# Reshaping a minibinder for a bacterial protease domain protein

The target is a bacterial putative ATP-dependent zinc protease domain-containing protein.

Target sequence: MKKKQKDLDVIGWREWVSFPELKIKTIKAKIDTGARTSALHVSNIKILKRTNEVKFTIHPVQRKRNPVLNSTAELVGERPIKSSNGDITIRPVIKTKLKIGKRFYSIELTLVNRDLMGFRLLLGRSAIKKRYLVNSGQSFLLEKKVAIKKQKAKSKVKKKKQKSKRKRGEK

Starting minibinder: MTLEDFKAYVYKEKGEEEANSLIDYLNKAEPDEAVAEIFEEYFKDLGIKISKSEAYAIAAIWLKALKAEQ

Computed backbone of the complex, before any changes:
């Protein structure tokens, strides 16, 4: 079945997203088309093999220590990662539900204990393929598209009632 | 508006895969702010604005009903 490219919503190279199961109400994601898999910067990783879970700590606001979130997620894999000095570390892979725009679906996240070039979260191709096209020159498009649709709907309703209001352009 | 109306809406609007993901989450969730926002968005999609307290009340009632179906 061929899906038309014009049917995919466009997102910016960075977007605000949520992970409700991880108690992350909002977190800034870099959309990383150069990577297949997604990664989340966490600390205090503890693997609970008896229950197949991972506990970890998240600081969802970039460059801030607060708020602090302690989360548990389903462990679905482990990735051996070779560091630049040759050491091999094991990074857990979790499965959790991503909320991005109006879409809600499961993705896999590799938990990493290091900065992701100023981001807490990178979303790779597996998280966005078949759902979004990426505009590398724009940010936070999902919020702008929702606002534009609401303004057009309100304008049509006002025309039906034959009431006009000036556009509020401040703030 | 009923829980069954919500479930039908979600399956129609999001398709089976994403609807299953959302329902699976709700089956395990507590009636917190994240759940309240999901139901607030549902009513907003229908053109109905509800207050935050109404969204929490709906979350408590609908999550309880959803879990009882299991």
């Amino acid at each position: 079945m061929k899906k038309k490219q014009k049917d995919l919503d466009v997102i910016g190279w960075r977007e605000w997203v949520s992970f409700p199961e991880l108690k992350i109400k909002t977190i800034k994601a870099k959309i990383d088309t150069g990577a297949r898999t997604s990664a989340l910067h966490v600390s205090n990783i503890k693997i609970l093999k008896r229950t197949n879970e991972v506990k970890f700590t998240i600081h969802p606001v970039q460059r801030k220590r607060n708020p602090v979130l302690n989360s548990t997620a389903e462990l679905v894999g482990e990735r051996p990662i070779k560091s630049s000095n040759g050491d091999i570390t094991i990074r857990p892979v979790i499965k959790t539900k991503l909320k991005i725009g109006k879409r809600f679906y499961s993705i896999e996240l590799t938990l990493v204990n290091r900065d992701l070039m100023g981001f807490r979260l990178l979303l790779g191709r597996s998280a966005i393929k078949k759902r979004y096209l990426v505009n590398s020159g724009q940010s936070f498009l999902l919020e702008k598209k929702v606002a534009i649709k609401k303004q057009k709907a309100k304008s049509k309703v006002k025309k039906k009632k034959q009431k006009s209001k000036r556009k509020r352009g401040e703030k | 508006m009923t829980l069954e109306d919500f479930k039908a809406y979600v399956y129609k609007e999001k398709g089976e895969e994403e609807a299953n993901s959302l329902i699976d989450y709700l089956n395990k969730a507590e009636p917190d702010e994240a759940v309240a926002e999901i139901f607030e968005e549902y009513f907003k999609d229908l053109g109905i604005k509800i207050s935050k307290s109404e969204a929490y009340a709906i979350a408590a009632i609908w999550l309880k009903a959803l879990k009882a179906e299991q």

All structures and outcomes here are computed predictions, plausible but untested by experiment.

## Variant 1: Y25Q/E37R

Y25Q/E37R underperformed the starting design by a wide margin in silico, with no reliable binding pose. On the binder's second helix, Tyr25 had rested against target Pro20, Glu21, Lys97 and Phe104, a surface glutamine would probably cover poorly. On the third helix, arginine put a positive charge where Glu37 had paired with target Lys25.

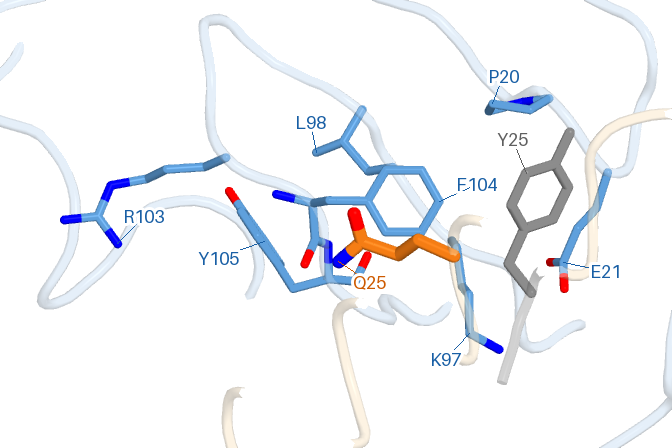
Y25Q overlaid on the earlier pose near target Pro20, Glu21, Lys97 and Phe104, with the old side chain gray, the new one orange and target residues blue. In every panel, a dashed line is a polar contact in that particular model; the text follows the consensus of the predictions, so the two can differ.

## Variant 2: E17R/Y25M

E17R/Y25M underperformed badly, and the model could not place it with confidence. Binder Glu17 had formed a salt bridge with target Arg131, which another arginine might repel. Methionine kept position 25 hydrophobic but lacked tyrosine's broad, rigid ring.

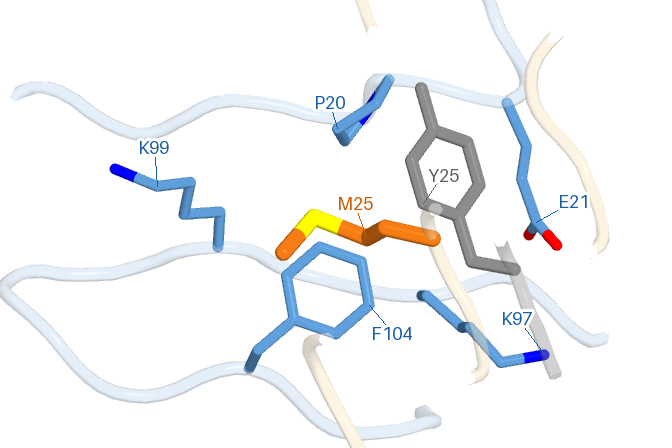
Y25M overlaid on the earlier pose beside target Pro20, Glu21, Lys97 and Phe104.

## Variant 3: E18D/S21M/K44Q

These swaps underperformed heavily, leaving the pose uncertain. Aspartate shortened binder Glu18, which had reached target Arg103 and Arg131, while methionine may have crowded the spot where Ser21 met target Lys97. Removing binder Lys44's charge near target Lys150 did not rescue the combination.

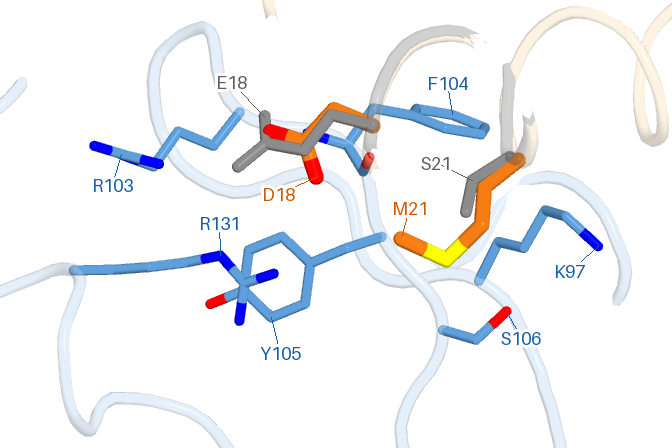
S21M and E18D overlaid on the earlier pose near target Lys97, Arg103, Tyr105 and Arg131.

## Variant 4: K14W/L22K/K44D

A large drop in silico followed K14W/L22K/K44D, and no dependable pose emerged. Binder Leu22 had leaned on target Phe104, so burying a lysine there was plausibly costly. Tryptophan also removed the side chain with which binder Lys14 had hydrogen-bonded to the backbone of target Lys102, and position 44 reversed its charge.

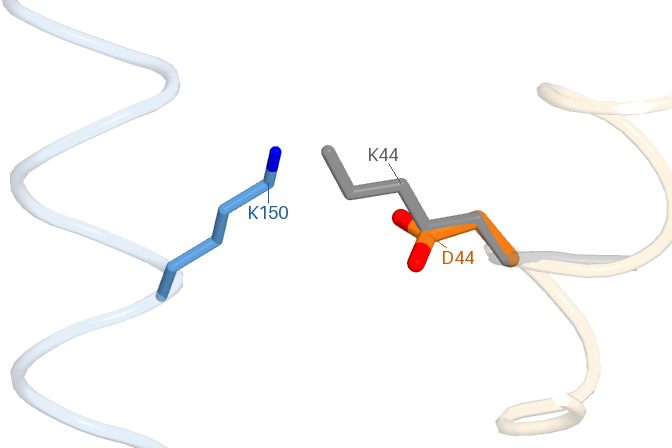
K44D overlaid on the earlier pose near target Lys150.

## Variant 5: D24E/E33N/K44E

This set plainly underperformed. Binder Glu24 kept the salt bridge to target Lys97 and escaped the close approach to target Glu21, while Glu44 only grazed target Lys150. The clearest loss was at binder position 33, where neutral asparagine gave up both packing and a salt bridge with target Lys25.

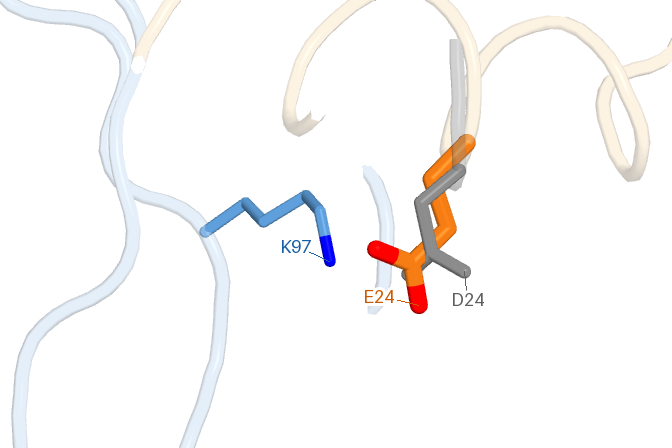
D24E beside target Lys97.

## Variant 6: D24Y/Y25V/E41Y

D24Y/Y25V/E41Y underperformed severely and found no convincing pose. The swaps removed the acids that had paired with target Lys97 and Lys99, and shrank the binder's Tyr25 ring to a small branched group. Any of these could have contributed.

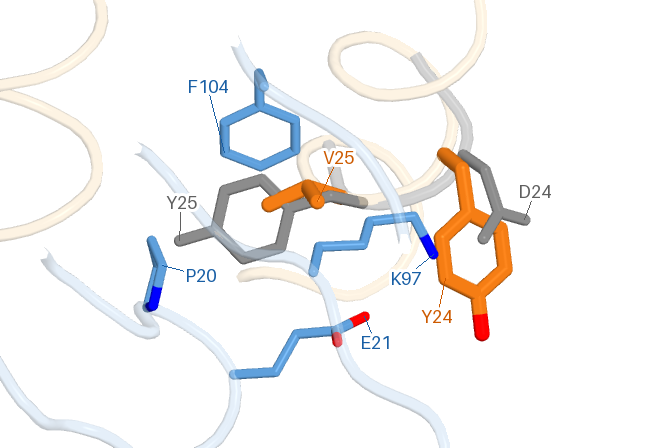
Y25V and D24Y overlaid on the earlier pose near target Pro20, Glu21, Lys97 and Phe104.

## Variant 7: S21A/E37D/W62M

S21A/E37D/W62M outperformed the start in silico and became the working design. The contacts do not explain why. Binder Ala21 touched target Lys97 as serine had, Asp37 merely brushed its former partner, target Lys25, and position 62 on the fourth helix stayed off the interface.

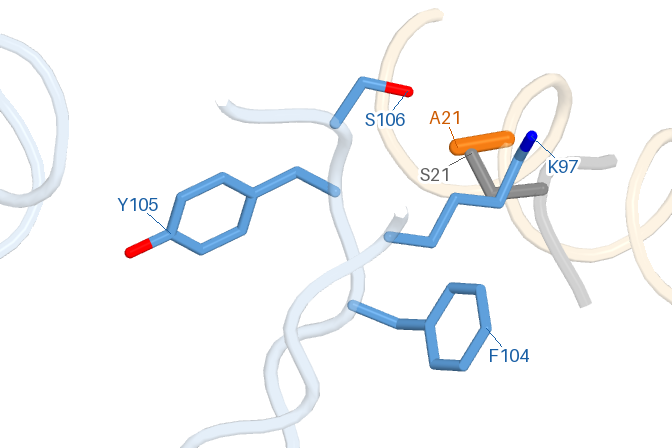
S21A near target Lys97, Phe104, Tyr105 and Ser106.

## Variant 8: K14Q/A21S/A34I

Against the new working design, these swaps underperformed. Locally they looked reasonable: binder Gln14 kept the hydrogen bond to target Lys102's backbone, Ser21 bonded to target Lys97, and Ile34 met target Pro20 and Lys25. However, the pose shifted, costing binder Glu17 its bridge to target Arg131 and Glu18 its hydrogen bond to target Phe104's backbone.

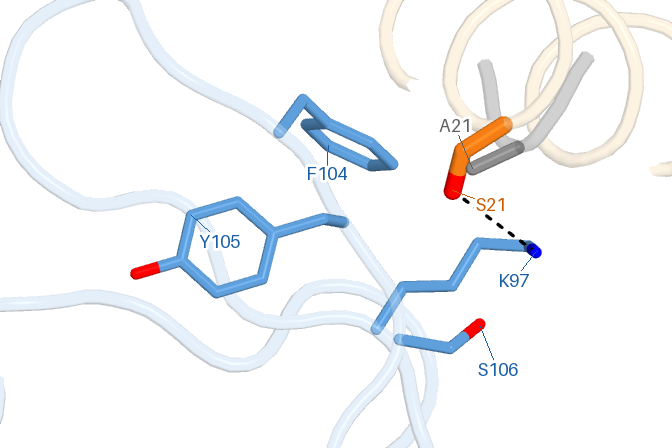
A21S alongside target Lys97, Phe104, Tyr105 and Ser106.

## Variant 9: E17Y/E18I/A21Y

E17Y/E18I/A21Y underperformed by a long way, with no trustworthy placement. It stripped the binder of the acids facing target Arg103 and Arg131. Tyrosine may also have been too bulky for the space Ala21 had occupied beside target Lys97.

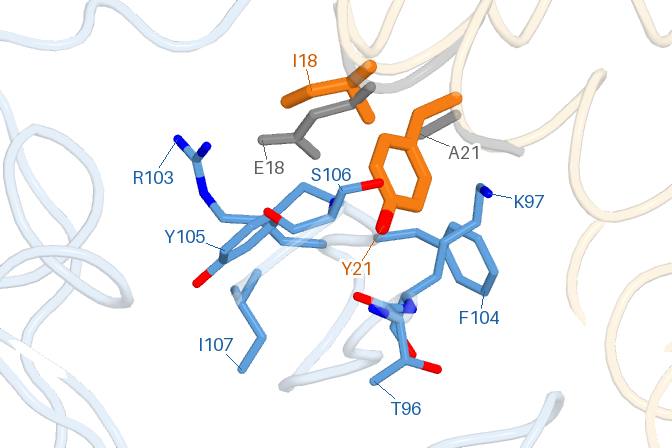
E18I and A21Y overlaid on the earlier pose near target Lys97, Arg103, Phe104 and Tyr105.

## Variant 10: E17Q/D45N

The pair E17Q/D45N underperformed sharply, and its pose was unresolved. Amides kept nearly the same shapes but lost the charges that had paired binder Glu17 with target Arg131 and Asp45 with target Lys102. This suggests that negative charge mattered at one or both sites.

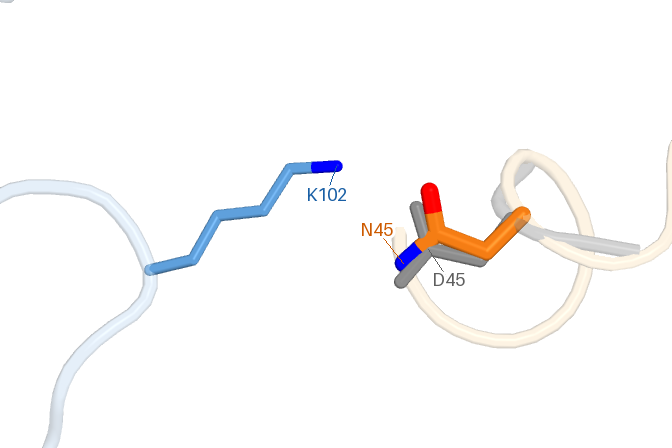
D45N overlaid on the earlier pose beside target Lys102.

## Variant 11: E13G/E17I

With E13G/E17I, the binder greatly underperformed and could not be docked reliably. Isoleucine could not reproduce Glu17's bridge to target Arg131. Binder Glu13 had made no lasting target contact, but flexible glycine may have loosened the first helix.

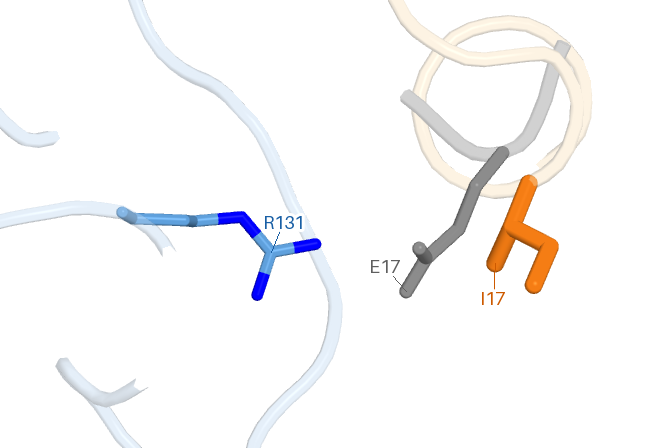
E17I overlaid on the earlier pose near target Arg131.

## Variant 12: A21S/A34I

A21S/A34I outperformed the working design in silico and replaced it. Binder Ala34 had scarcely reached target Pro20, whereas isoleucine nestled against target Pro20, Lys23 and Lys25, probably exploiting the lysines' hydrocarbon stems. Binder Ser21 now touched target Phe104, and Asp37 gained a bridge to target Lys25. Variant 8 differed only by K14Q, which implicates that swap in the earlier setback.

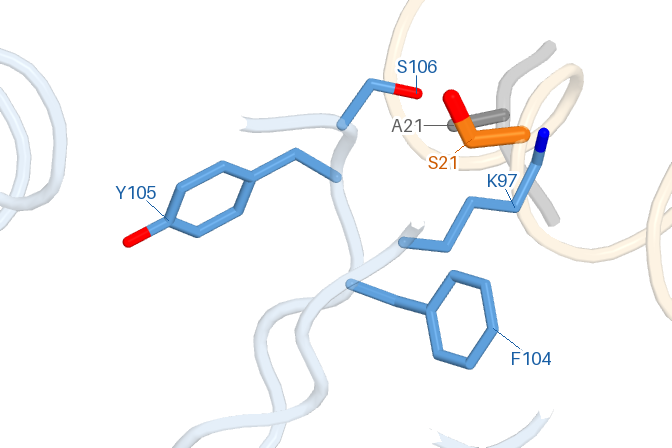
A21S next to target Lys97, Phe104, Tyr105 and Ser106.

## Variant 13: K14L/E41T

K14L/E41T outperformed variant 12 and became the working design. Binder Leu14 traded a backbone hydrogen bond for packing against target Lys102. Thr41 replaced a salt bridge to target Lys99 with a hydrogen bond, and fitted against both lysines.

Elsewhere on the binder, Glu13 paired with target Lys102, Ser21 bonded to target Lys97, Ile38 reached target Pro20, and Asp24 cleared target Glu21. Binder Glu17 lost its bridge to target Arg131, so that contact was dispensable here.

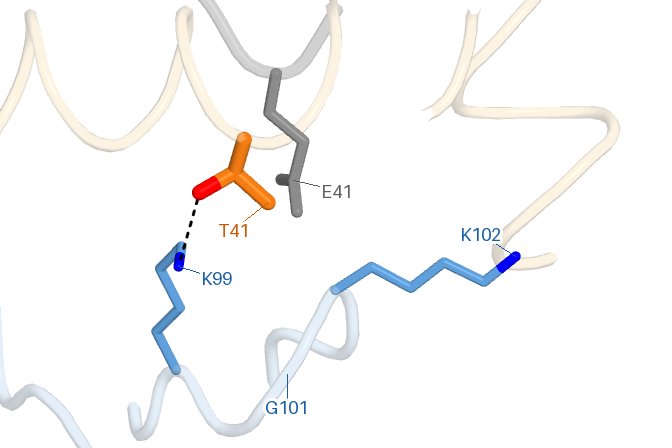
E41T beside target Lys99, Gly101 and Lys102.

## Variant 14: E18Y/E33P/Y42V

This trio underperformed drastically, without a credible pose. Binder Glu18 had linked target Arg103, Phe104, Tyr105 and Arg131, and tyrosine could not supply its charge. Proline removed the acid facing target Lys25, while valine could not form binder Tyr42's hydrogen bond to the backbone of target Lys102.

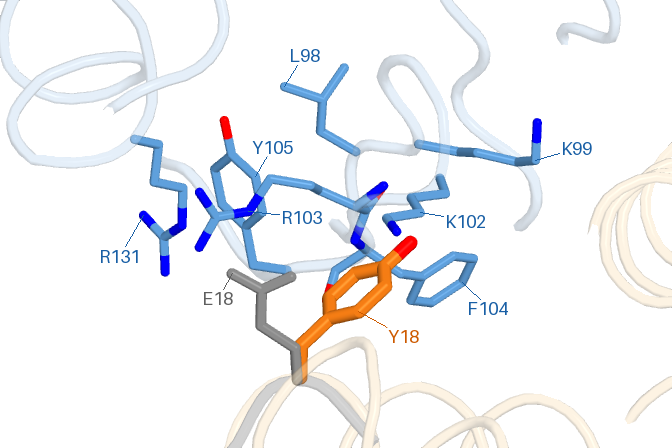
E18Y overlaid on the earlier pose near target Arg103, Phe104, Tyr105 and Arg131.

## Variant 15: E33L/T41V

E33L/T41V fell far behind the working design in silico. Binder Leu33 lost the bridge to target Lys25 and hardly met it. Val41, shaped like threonine but without its hydroxyl, kept contact with target Lys102 but let go of Lys99. Binder Ile38 also left target Pro20. Hydrophobic bulk apparently could not stand in for these polar groups together.

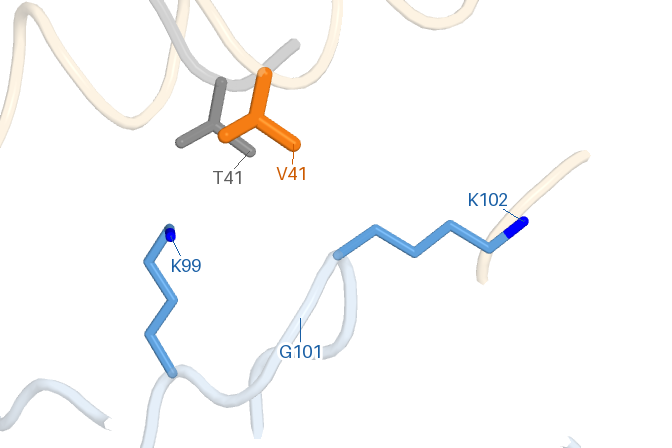
T41V near target Lys99, Gly101 and Lys102.

## Variant 16: E18D/I34A/T41Y

E18D/I34A/T41Y roughly matched the working design in silico and was not carried forward. Binder Asp18 preserved the bridges to target Arg103 and Arg131, and Glu17 regained its own to Arg131. Binder Ala34 kept only target Pro20, but Tyr41 lay along target Lys99 and hydrogen-bonded to the backbone of Gly101 and Lys102. Gains and losses may have cancelled.

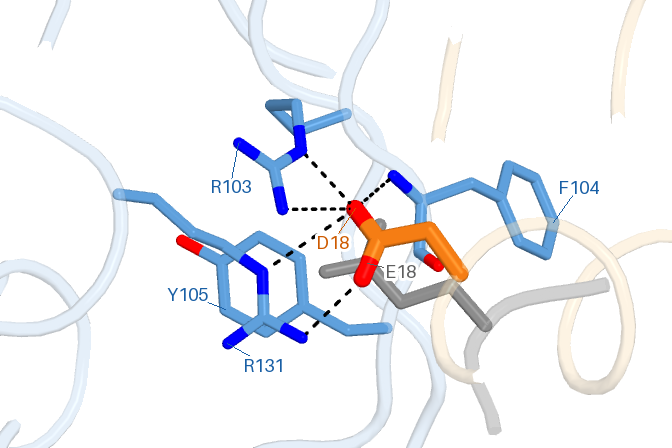
E18D near target Arg103, Phe104, Tyr105 and Arg131.

## What this target wants from a binder

The best design was variant 13, carrying K14L/A34I/E37D/E41T/W62M. It far outperformed the start in silico, with a confidently predicted interface.

Final sequence: MTLEDFKAYVYKELGEEEANSLIDYLNKAEPDEIVADIFETYFKDLGIKISKSEAYAIAAIMLKALKAEQ

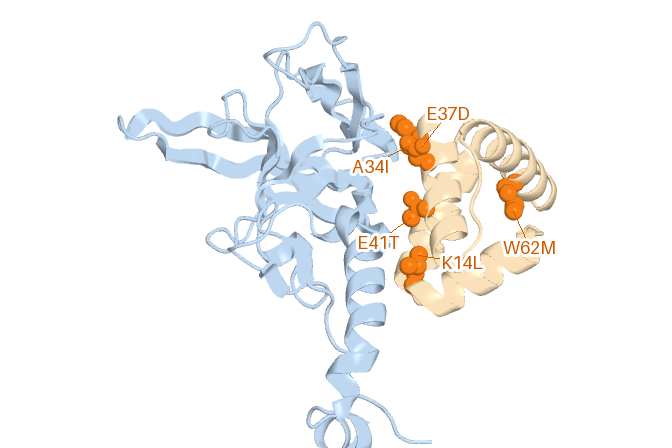
The final complex, with the target pale blue, the binder pale orange and side chains that differ from the start as orange spheres.

The predictions favor hydrophobic packing ringed by acids, though swaps always came in groups and most individual roles are inferred. Binder Leu22 and aromatic Tyr25 covered target Phe104, while Tyr25, Ile34 and Ile38 gathered around target Pro20. Binder Leu14 lay against target Lys102.

Around these, the model favors an acid at binder position 18 for target Arg103 and Arg131, at 24 for target Lys97, at 33 and 37 for target Lys25, and at 13 and 45 for target Lys102. Binder position 21 did best small, as serine or alanine. Threonine or tyrosine could supply hydrogen bonds at 41, next to Tyr42's bond to the target backbone.

The predictions argue against replacing binder Tyr25, charging position 22, enlarging 21 or putting glutamine at 14. Variants that removed the acid at binder position 17, 18, 33 or 45 all underperformed, so those charges are best kept against this lysine- and arginine-rich surface.